Engineer: An arginine sits between a tyrosine and a phenylalanine on an exposed strand of our target, the phage head closure protein from Oscillospiraceae. The target sequence is: MCDFDTPVKLIAVTVTGRDDIGNPIRKETVTAVWAQLKSITRAEFQAAGAIGLKPSMLVVVPEADYNSETLVELDDVRYTVYRTFLAGENRELYVIGKGGEADVSKGG

The starting minibinder is: MSVEELFERFVKEFNRITLREERRALERAAELGLDKYEELMKAHEKLNRIYIELFERFLREVNQ

Structure prediction before any mutation:
């Protein structure tokens, strides 16, 4: 389980300005990388639960491949990175599915 | 501002703080001859408290 065998897209979003009515104009920078997928550990599930998040999975990428992206796309589904931890030479990305922020706002 | 936009701002801010705190921990460990993993774990404990504070701010903004 140490192999980086899963292709994912890391997506960085930058606000480059606002349109005429004040909506942000966003630029996406997409980088394809190889990742390792893992299940969320019990300890991490408890830590995320203490702050009201329901993590979907752990996406592990080499630290050299991580450039502060906040979105991960896997199999055409986008996930939001809500936390990262540096683990040796890898970056662990904890993600929630698109819509997980809506669950939090509803108070679940 | 939408809930999605507010959450994005919160995540970007926390990610920036995370990288900064981890870099500082590694620099401190190198400068003072401390164990890297222990210093990173201390940084991550601090980051958990920061996350809670920032997340509570996000919730207040959502409910305005």
């Amino acid at each position: 389980m140490c192999d980086f065998d899963t292709p994912v897209k890391l997506i960085a979003v930058t606000v480059t300005g606002r349109d005429d009515i004040g909506n942000p104009i966003r630029k996406e920078t997409v980088t394809a990388v190889w990742a390792q997928l893992k299940s969320i550990t019990r300890a991490e599930f408890q830590a995320a639960g203490a702050i009201g998040l329901k993590p979907s999975m752990l996406v592990v990428v080499p630290e050299a491949d991580y450039n502060s992206e906040t979105l991960v796309e896997l199999d055409d589904v986008r996930y939001t990175v809500y936390r990262t931890f540096l683990a040796g030479e890898n970056r662990e990305l904890y993600v929630i599915g698109k819509g997980g922020e809506a669950d939090v706002s509803k108070g679940g | 501002m939408s809930v999605e936009e507010l959450f994005e701002r919160f995540v970007k801010e926390f990610n920036r703080i995370t990288l900064r705190e981890e870099r500082r921990a590694l620099e401190r460990a190198a400068e003072l001859g401390l164990d890297k993993y222990e210093e990173l774990m201390k940084a991550h404990e601090k980051l958990n408290r920061i996350y809670i504070e920032l997340f509570e701010r996000f919730l207040r903004e959502v409910n305005q």

How do they meet?

Analyst: That arginine is the target's R83, between Y82 and F85. The binder lays two helices across this strand, the second also reaching target I51 and L53. All structures and outcomes here come from computed predictions of the interface, not from measurement.

Engineer: What does F7H do in the binder's first helix?

Analyst: It is predicted to diminish binding. F7 rests against target T80, I96 and E101, while the mutant cannot be placed reliably. A smaller, more polar ring probably covers that patch less well.

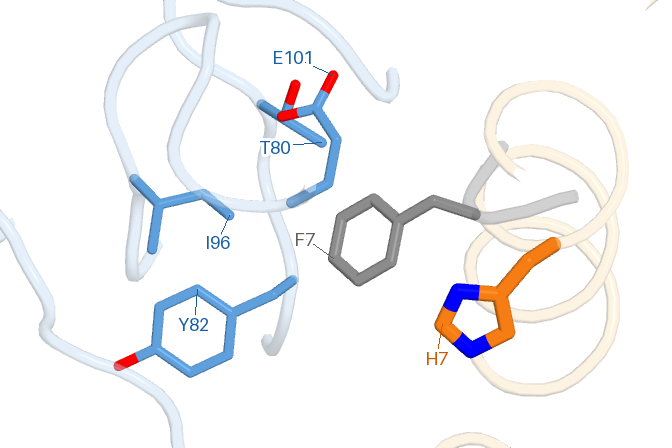
F7H laid onto the earlier pose near target T80, Y82, I96 and E101, with the old side chain gray, the new one orange and target residues blue. In every panel, a dashed line is a polar contact in that particular model; a bond that most other predictions lack is treated as absent in the text.

Engineer: And L19F, further along that helix?

Analyst: Predicted affinity is about the same. L19 only grazes target S68 and R91, so there may be little to lose, though the phenylalanine's placement is uncertain. We keep leucine.

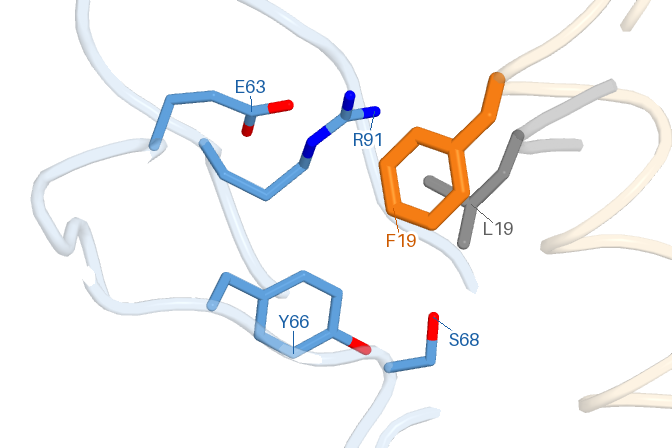
L19F with target E63, Y66, S68 and R91.

Engineer: What about V3A/T18Y, both in the first helix?

Analyst: The predicted effect is negative. Binder V3 lies against target S105, and T18 brushes target T84 and R91. One side chain shrinks as the other grows, and the mutant has no dependable pose, so neither change can be singled out.

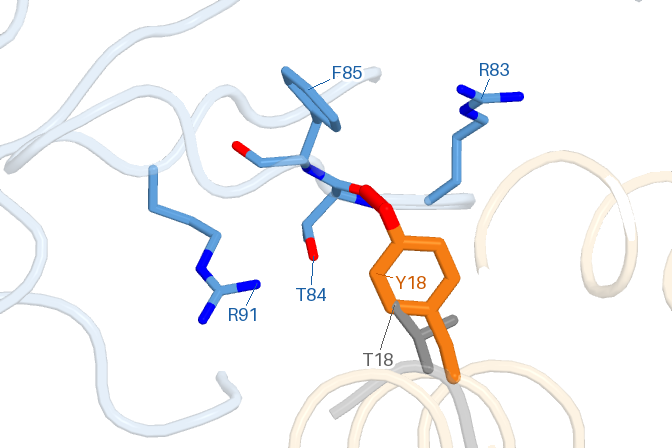
T18Y with target R83, T84, F85 and R91.

Engineer: How does K12I fare?

Analyst: It leaves predicted binding essentially unchanged. K12 donates a hydrogen bond to the backbone of target V13, whereas isoleucine makes no lasting contact. That bond seems to be worth little, perhaps because water can replace it. Lysine stays.

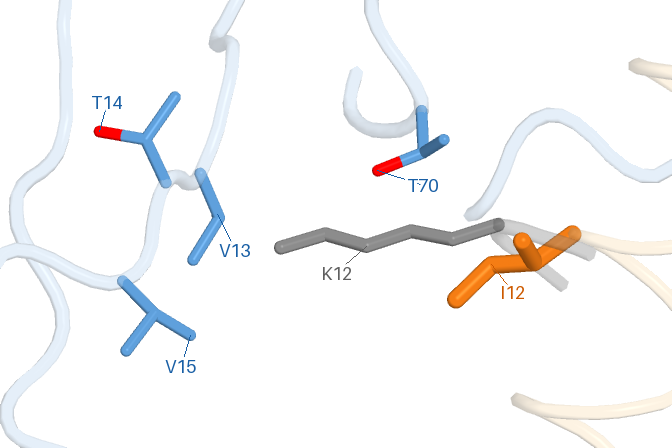
K12I with target V13, T14, V15 and T70.

Engineer: What happens with H44R, in the second helix?

Analyst: It is predicted to stabilize the complex. Histidine leans on target F85; arginine keeps that contact and adds a salt bridge to target E92. Its long stem can lie against a ring while its charged tip reaches an acid, which plausibly explains the gain. Binder E22 and L59 also pick up packing against target L86 and V104, respectively. This becomes the best design so far.

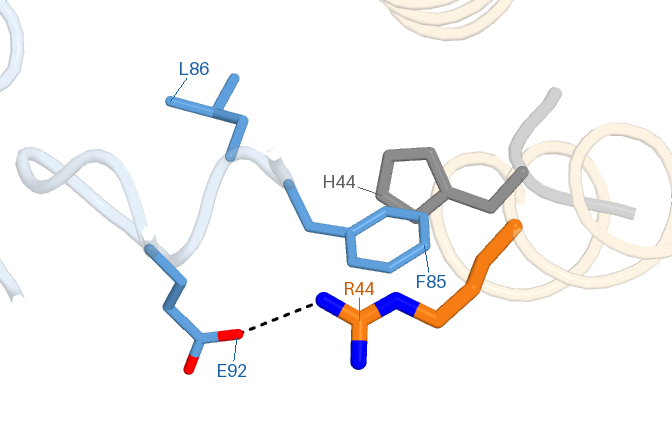
H44R with target F85, L86 and E92.

Engineer: With R44 in place, what does L19R do?

Analyst: The predicted effect is neutral. Where leucine hardly reaches the target, arginine forms a salt bridge with target E63 but also approaches the positive target R91. Attraction and repulsion may cancel, and the change is not kept.

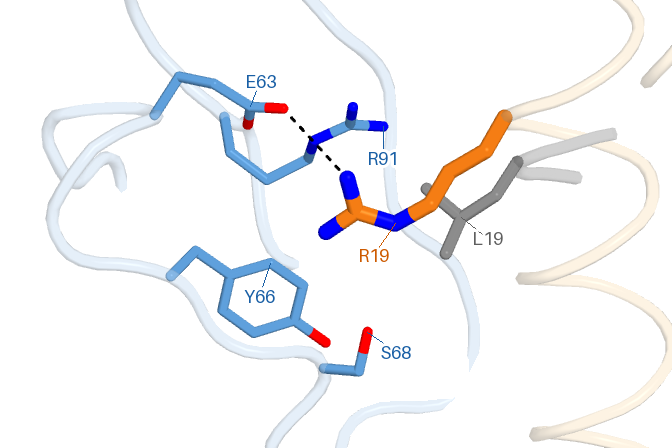
L19R with target E63, Y66, S68 and R91.

Engineer: And T18S?

Analyst: Predicted affinity is lower. Threonine only skims target T84 and R91, and the serine mutant's pose is unreliable. Losing a methyl group may loosen the fit, but such faint contacts don't really explain the drop.

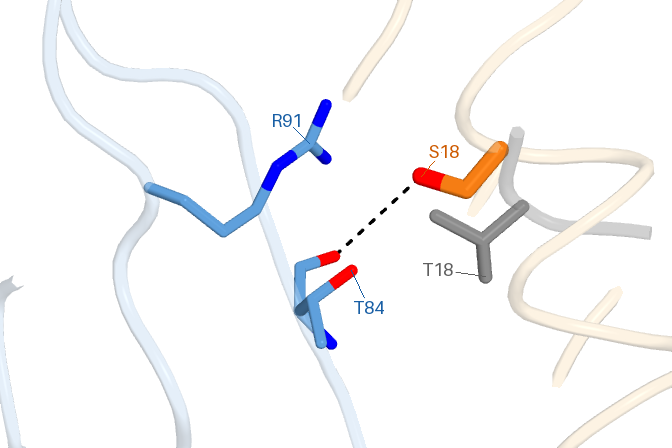
T18S with target T84 and R91.

Engineer: What about V11I/R44F, one change in each helix?

Analyst: The pair is predicted to destabilize the complex severely. Binder V11 sits against target Y82, and R44 engages target F85 and E92. Phenylalanine cannot form the salt bridge, and isoleucine might crowd its neighbours. With both changed and no trustworthy pose, their shares are unknown.

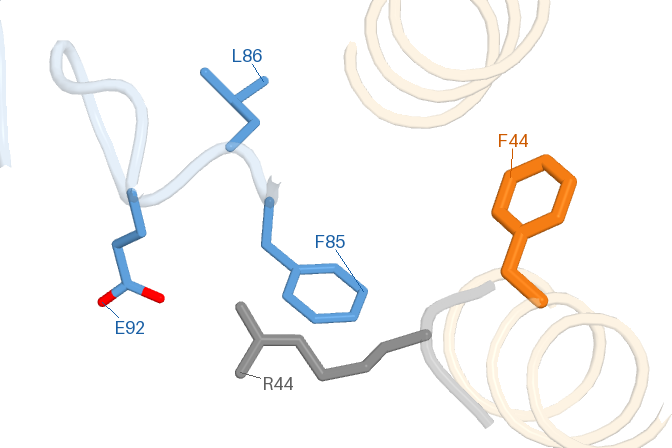
R44F laid onto the earlier pose, with target F85, L86 and E92.

Engineer: How does N48V turn out, in the second helix?

Analyst: Its predicted effect is negative. N48 hydrogen-bonds to target R83, and valine has no side-chain oxygen to accept that bond. The new pose is uncertain, but leaving the arginine without this partner is a likely cost.

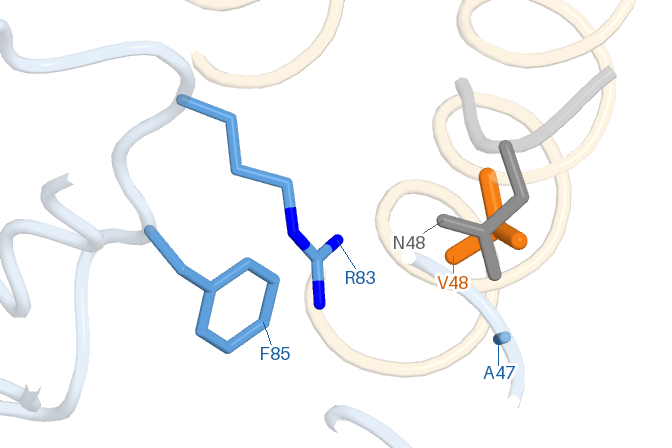
N48V with target A47, R83 and F85.

Engineer: And R44M?

Analyst: That is predicted to diminish binding. Methionine is long and flexible enough that it might still lie on target F85, but it has no charge for target E92. Although the mutant's placement is doubtful, this suggests that arginine's tip matters as well as its stem.

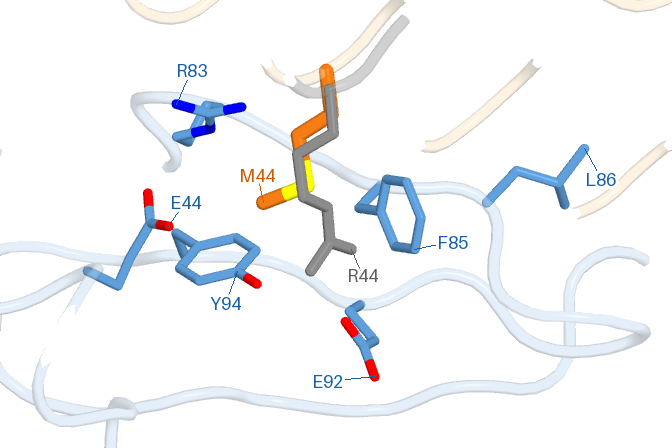
R44M with target E44, R83, F85, L86, E92 and Y94.

Engineer: Back in the first helix, what does N15I do?

Analyst: It is predicted to boost binding greatly. Asparagine scarcely meets target Y66 and T84, while isoleucine nestles against target T70, V81 and T84. The valine and the threonine methyl groups offer nonpolar surface that a branched hydrocarbon probably fills better than an amide. Binder T18 now settles on target T84 and L19 on target S68, although L59 leaves target V104. The best design so far now carries I15 and R44.

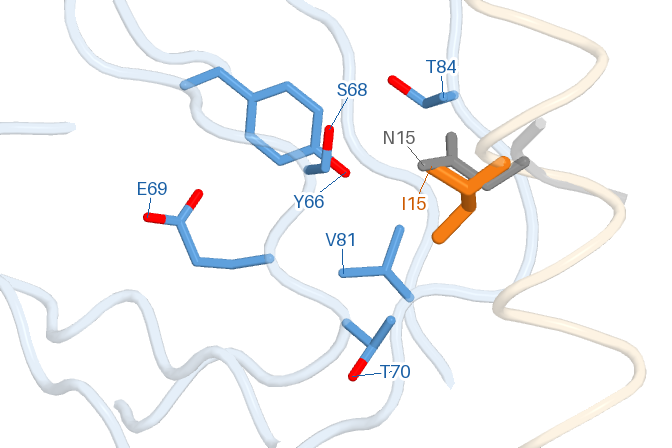
N15I with target Y66, S68, E69, T70, V81 and T84.

Engineer: What about I15M?

Analyst: Predicted affinity is much lower. Of isoleucine's target partners T70, V81 and T84, methionine keeps only V81, and binder T18 and L19 lose their new packing too. Hydrophobicity alone seems insufficient: the spot appears to need compact, branched bulk near the helix backbone.

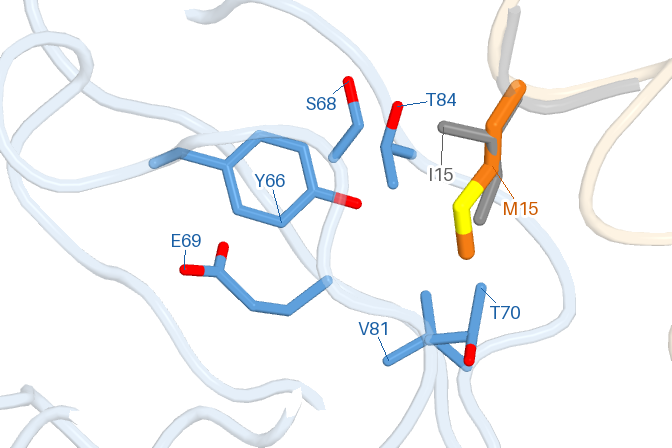
I15M with target Y66, S68, E69, T70, V81 and T84.

Engineer: And E45A/Y51H, both in the second helix?

Analyst: Together they make little predicted difference. Binder position 45 has no stable target contact either way. At binder position 51, histidine retains tyrosine's contacts with target I51 and R83 and adds Y82. Elsewhere, binder L59 regains target V104, but R44 nears the like-charged target R83, E5 loses its salt bridge to target R26, and E22 slips off target F85. These shifts may offset each other, and neither change is kept.

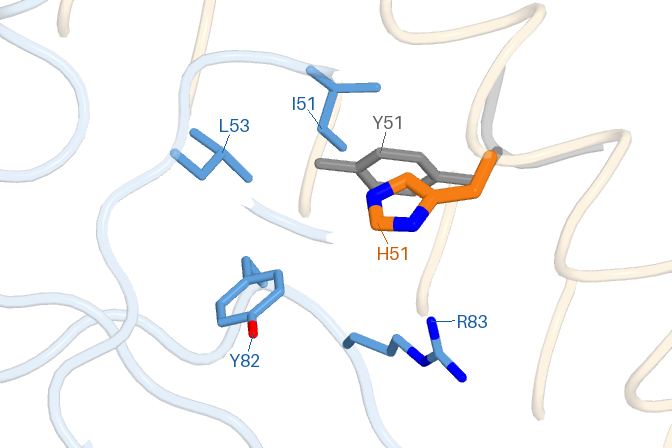
Y51H with target I51, L53, Y82 and R83.

Engineer: What comes of F10Y/F14M, in the first helix?

Analyst: The predicted effect is positive. Binder position 10 makes no persistent target contact before or after. F14 lies on target R83, whereas methionine reaches both Y82 and R83, perhaps because a flexible chain follows the surface better than a ring. Binder V11 gains target T70 and R44 gains a hydrogen bond to target Y94, while L19 loses target S68. The contacts point toward M14, but neither change is tested alone. Both enter the best design so far.

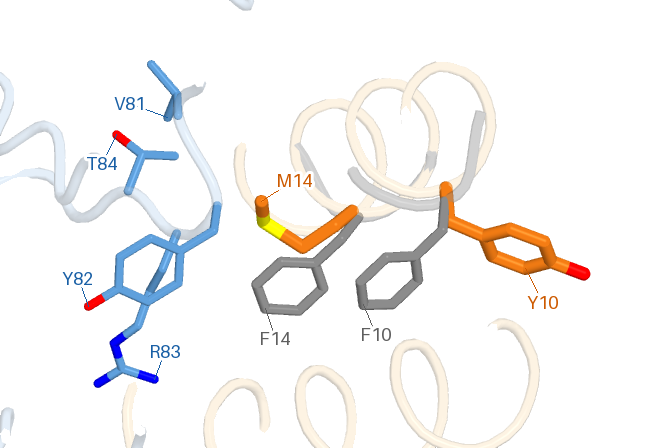
F14M and F10Y with target V81, Y82, R83 and T84.

Engineer: How does T18Y do by itself on this design?

Analyst: It is predicted to destabilize the complex markedly. Tyrosine contacts target T84 just as threonine does, and binder E5, L19 and F58 even gain contacts with target P24, Y66 and V104, respectively. The contacts don't account for the loss. Since serine also fares worse, this position may need something close to threonine's size and shape.

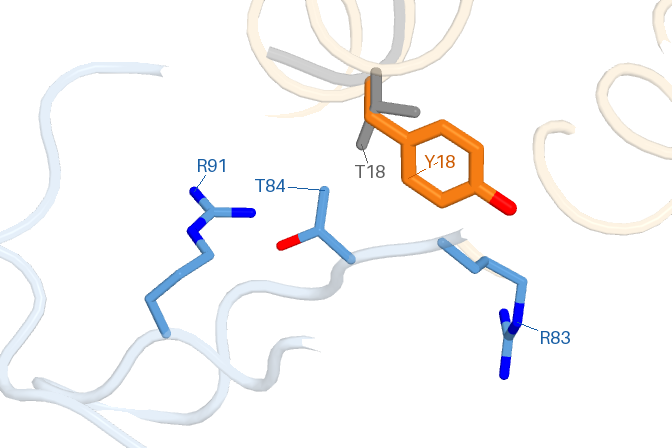
T18Y with target R83, T84 and R91.

Engineer: And I15N, restoring the starting residue?

Analyst: Predicted affinity is far lower. Isoleucine now fits against target S68, T70 and V81, while asparagine merely brushes target Y66, S68 and T84. Binder T18 again loses its packing on target T84, and F58's new contact with target V104 evidently doesn't compensate. The reversal supports the value of I15 even with M14 beside it.

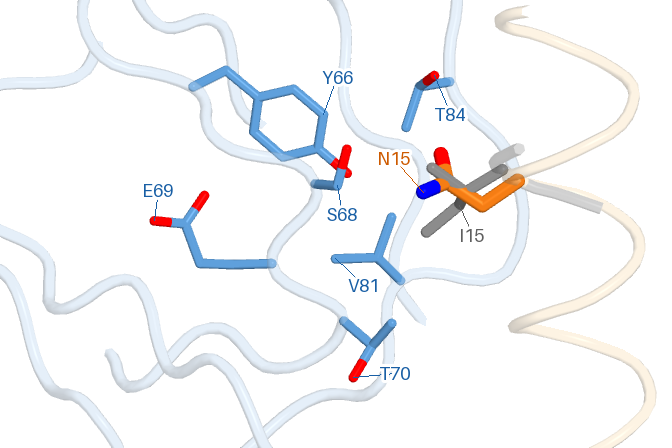
I15N with target Y66, S68, E69, T70, V81 and T84.

Engineer: What does F7Y/Y51I do?

Analyst: It is predicted to leave binding about level. At binder position 7, tyrosine keeps phenylalanine's contact with target T80, adds target E101 and hydrogen-bonds to the backbone of target V81. At binder position 51, isoleucine keeps target R83 but gives up target I51 and Y82. Binder E5 also gains target P24. A gain in one helix may balance a loss in the other, and the pair is not adopted.

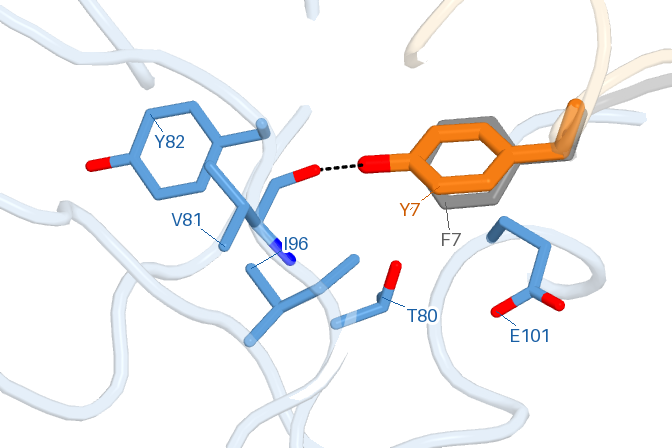
F7Y with target T80, V81, Y82, I96 and E101.

Engineer: Which design comes out best overall?

Analyst: The one carrying F10Y/F14M/N15I/H44R, with a confidently modelled interface and much higher predicted affinity than the start. Its sequence is: MSVEELFERYVKEMIRITLREERRALERAAELGLDKYEELMKAREKLNRIYIELFERFLREVNQ

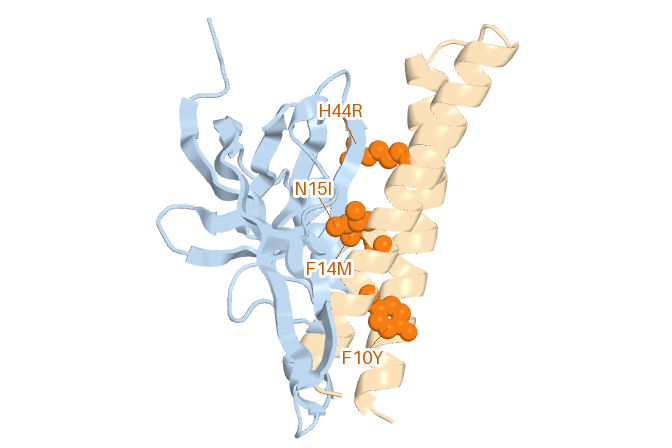
The final complex, target pale blue and binder pale orange, with side chains that differ from the start as orange spheres.

Engineer: So what does this target want from a binder?

Analyst: The predictions favor close nonpolar packing along the strand from target T80 to L86, with well-placed polar partners around it. The clearest preference is for isoleucine at binder position 15, against target S68, T70 and V81. Next comes arginine at binder position 44, lying on target F85 and bonding to E92 and Y94. They also favor an acceptor such as binder N48 for target R83, threonine at 18 against target T84, and a large aromatic at 7 over target T80. Binder M14 suits target Y82 and R83, though its evidence is shared with Y10.

In the model, binder Y51, I52 and F55 cover the patch around target I51, while binder E5, E8 and E22 pair with target R18, R26 and R91, respectively, but no mutant isolates their contributions. Binder positions 12 and 19 look tolerant.

The predictions argue against asparagine or methionine at binder position 15, an uncharged hydrophobic residue at 44, serine or tyrosine at 18, histidine at 7 and valine at 48. They also give no reward for a new salt bridge that brings a like charge close.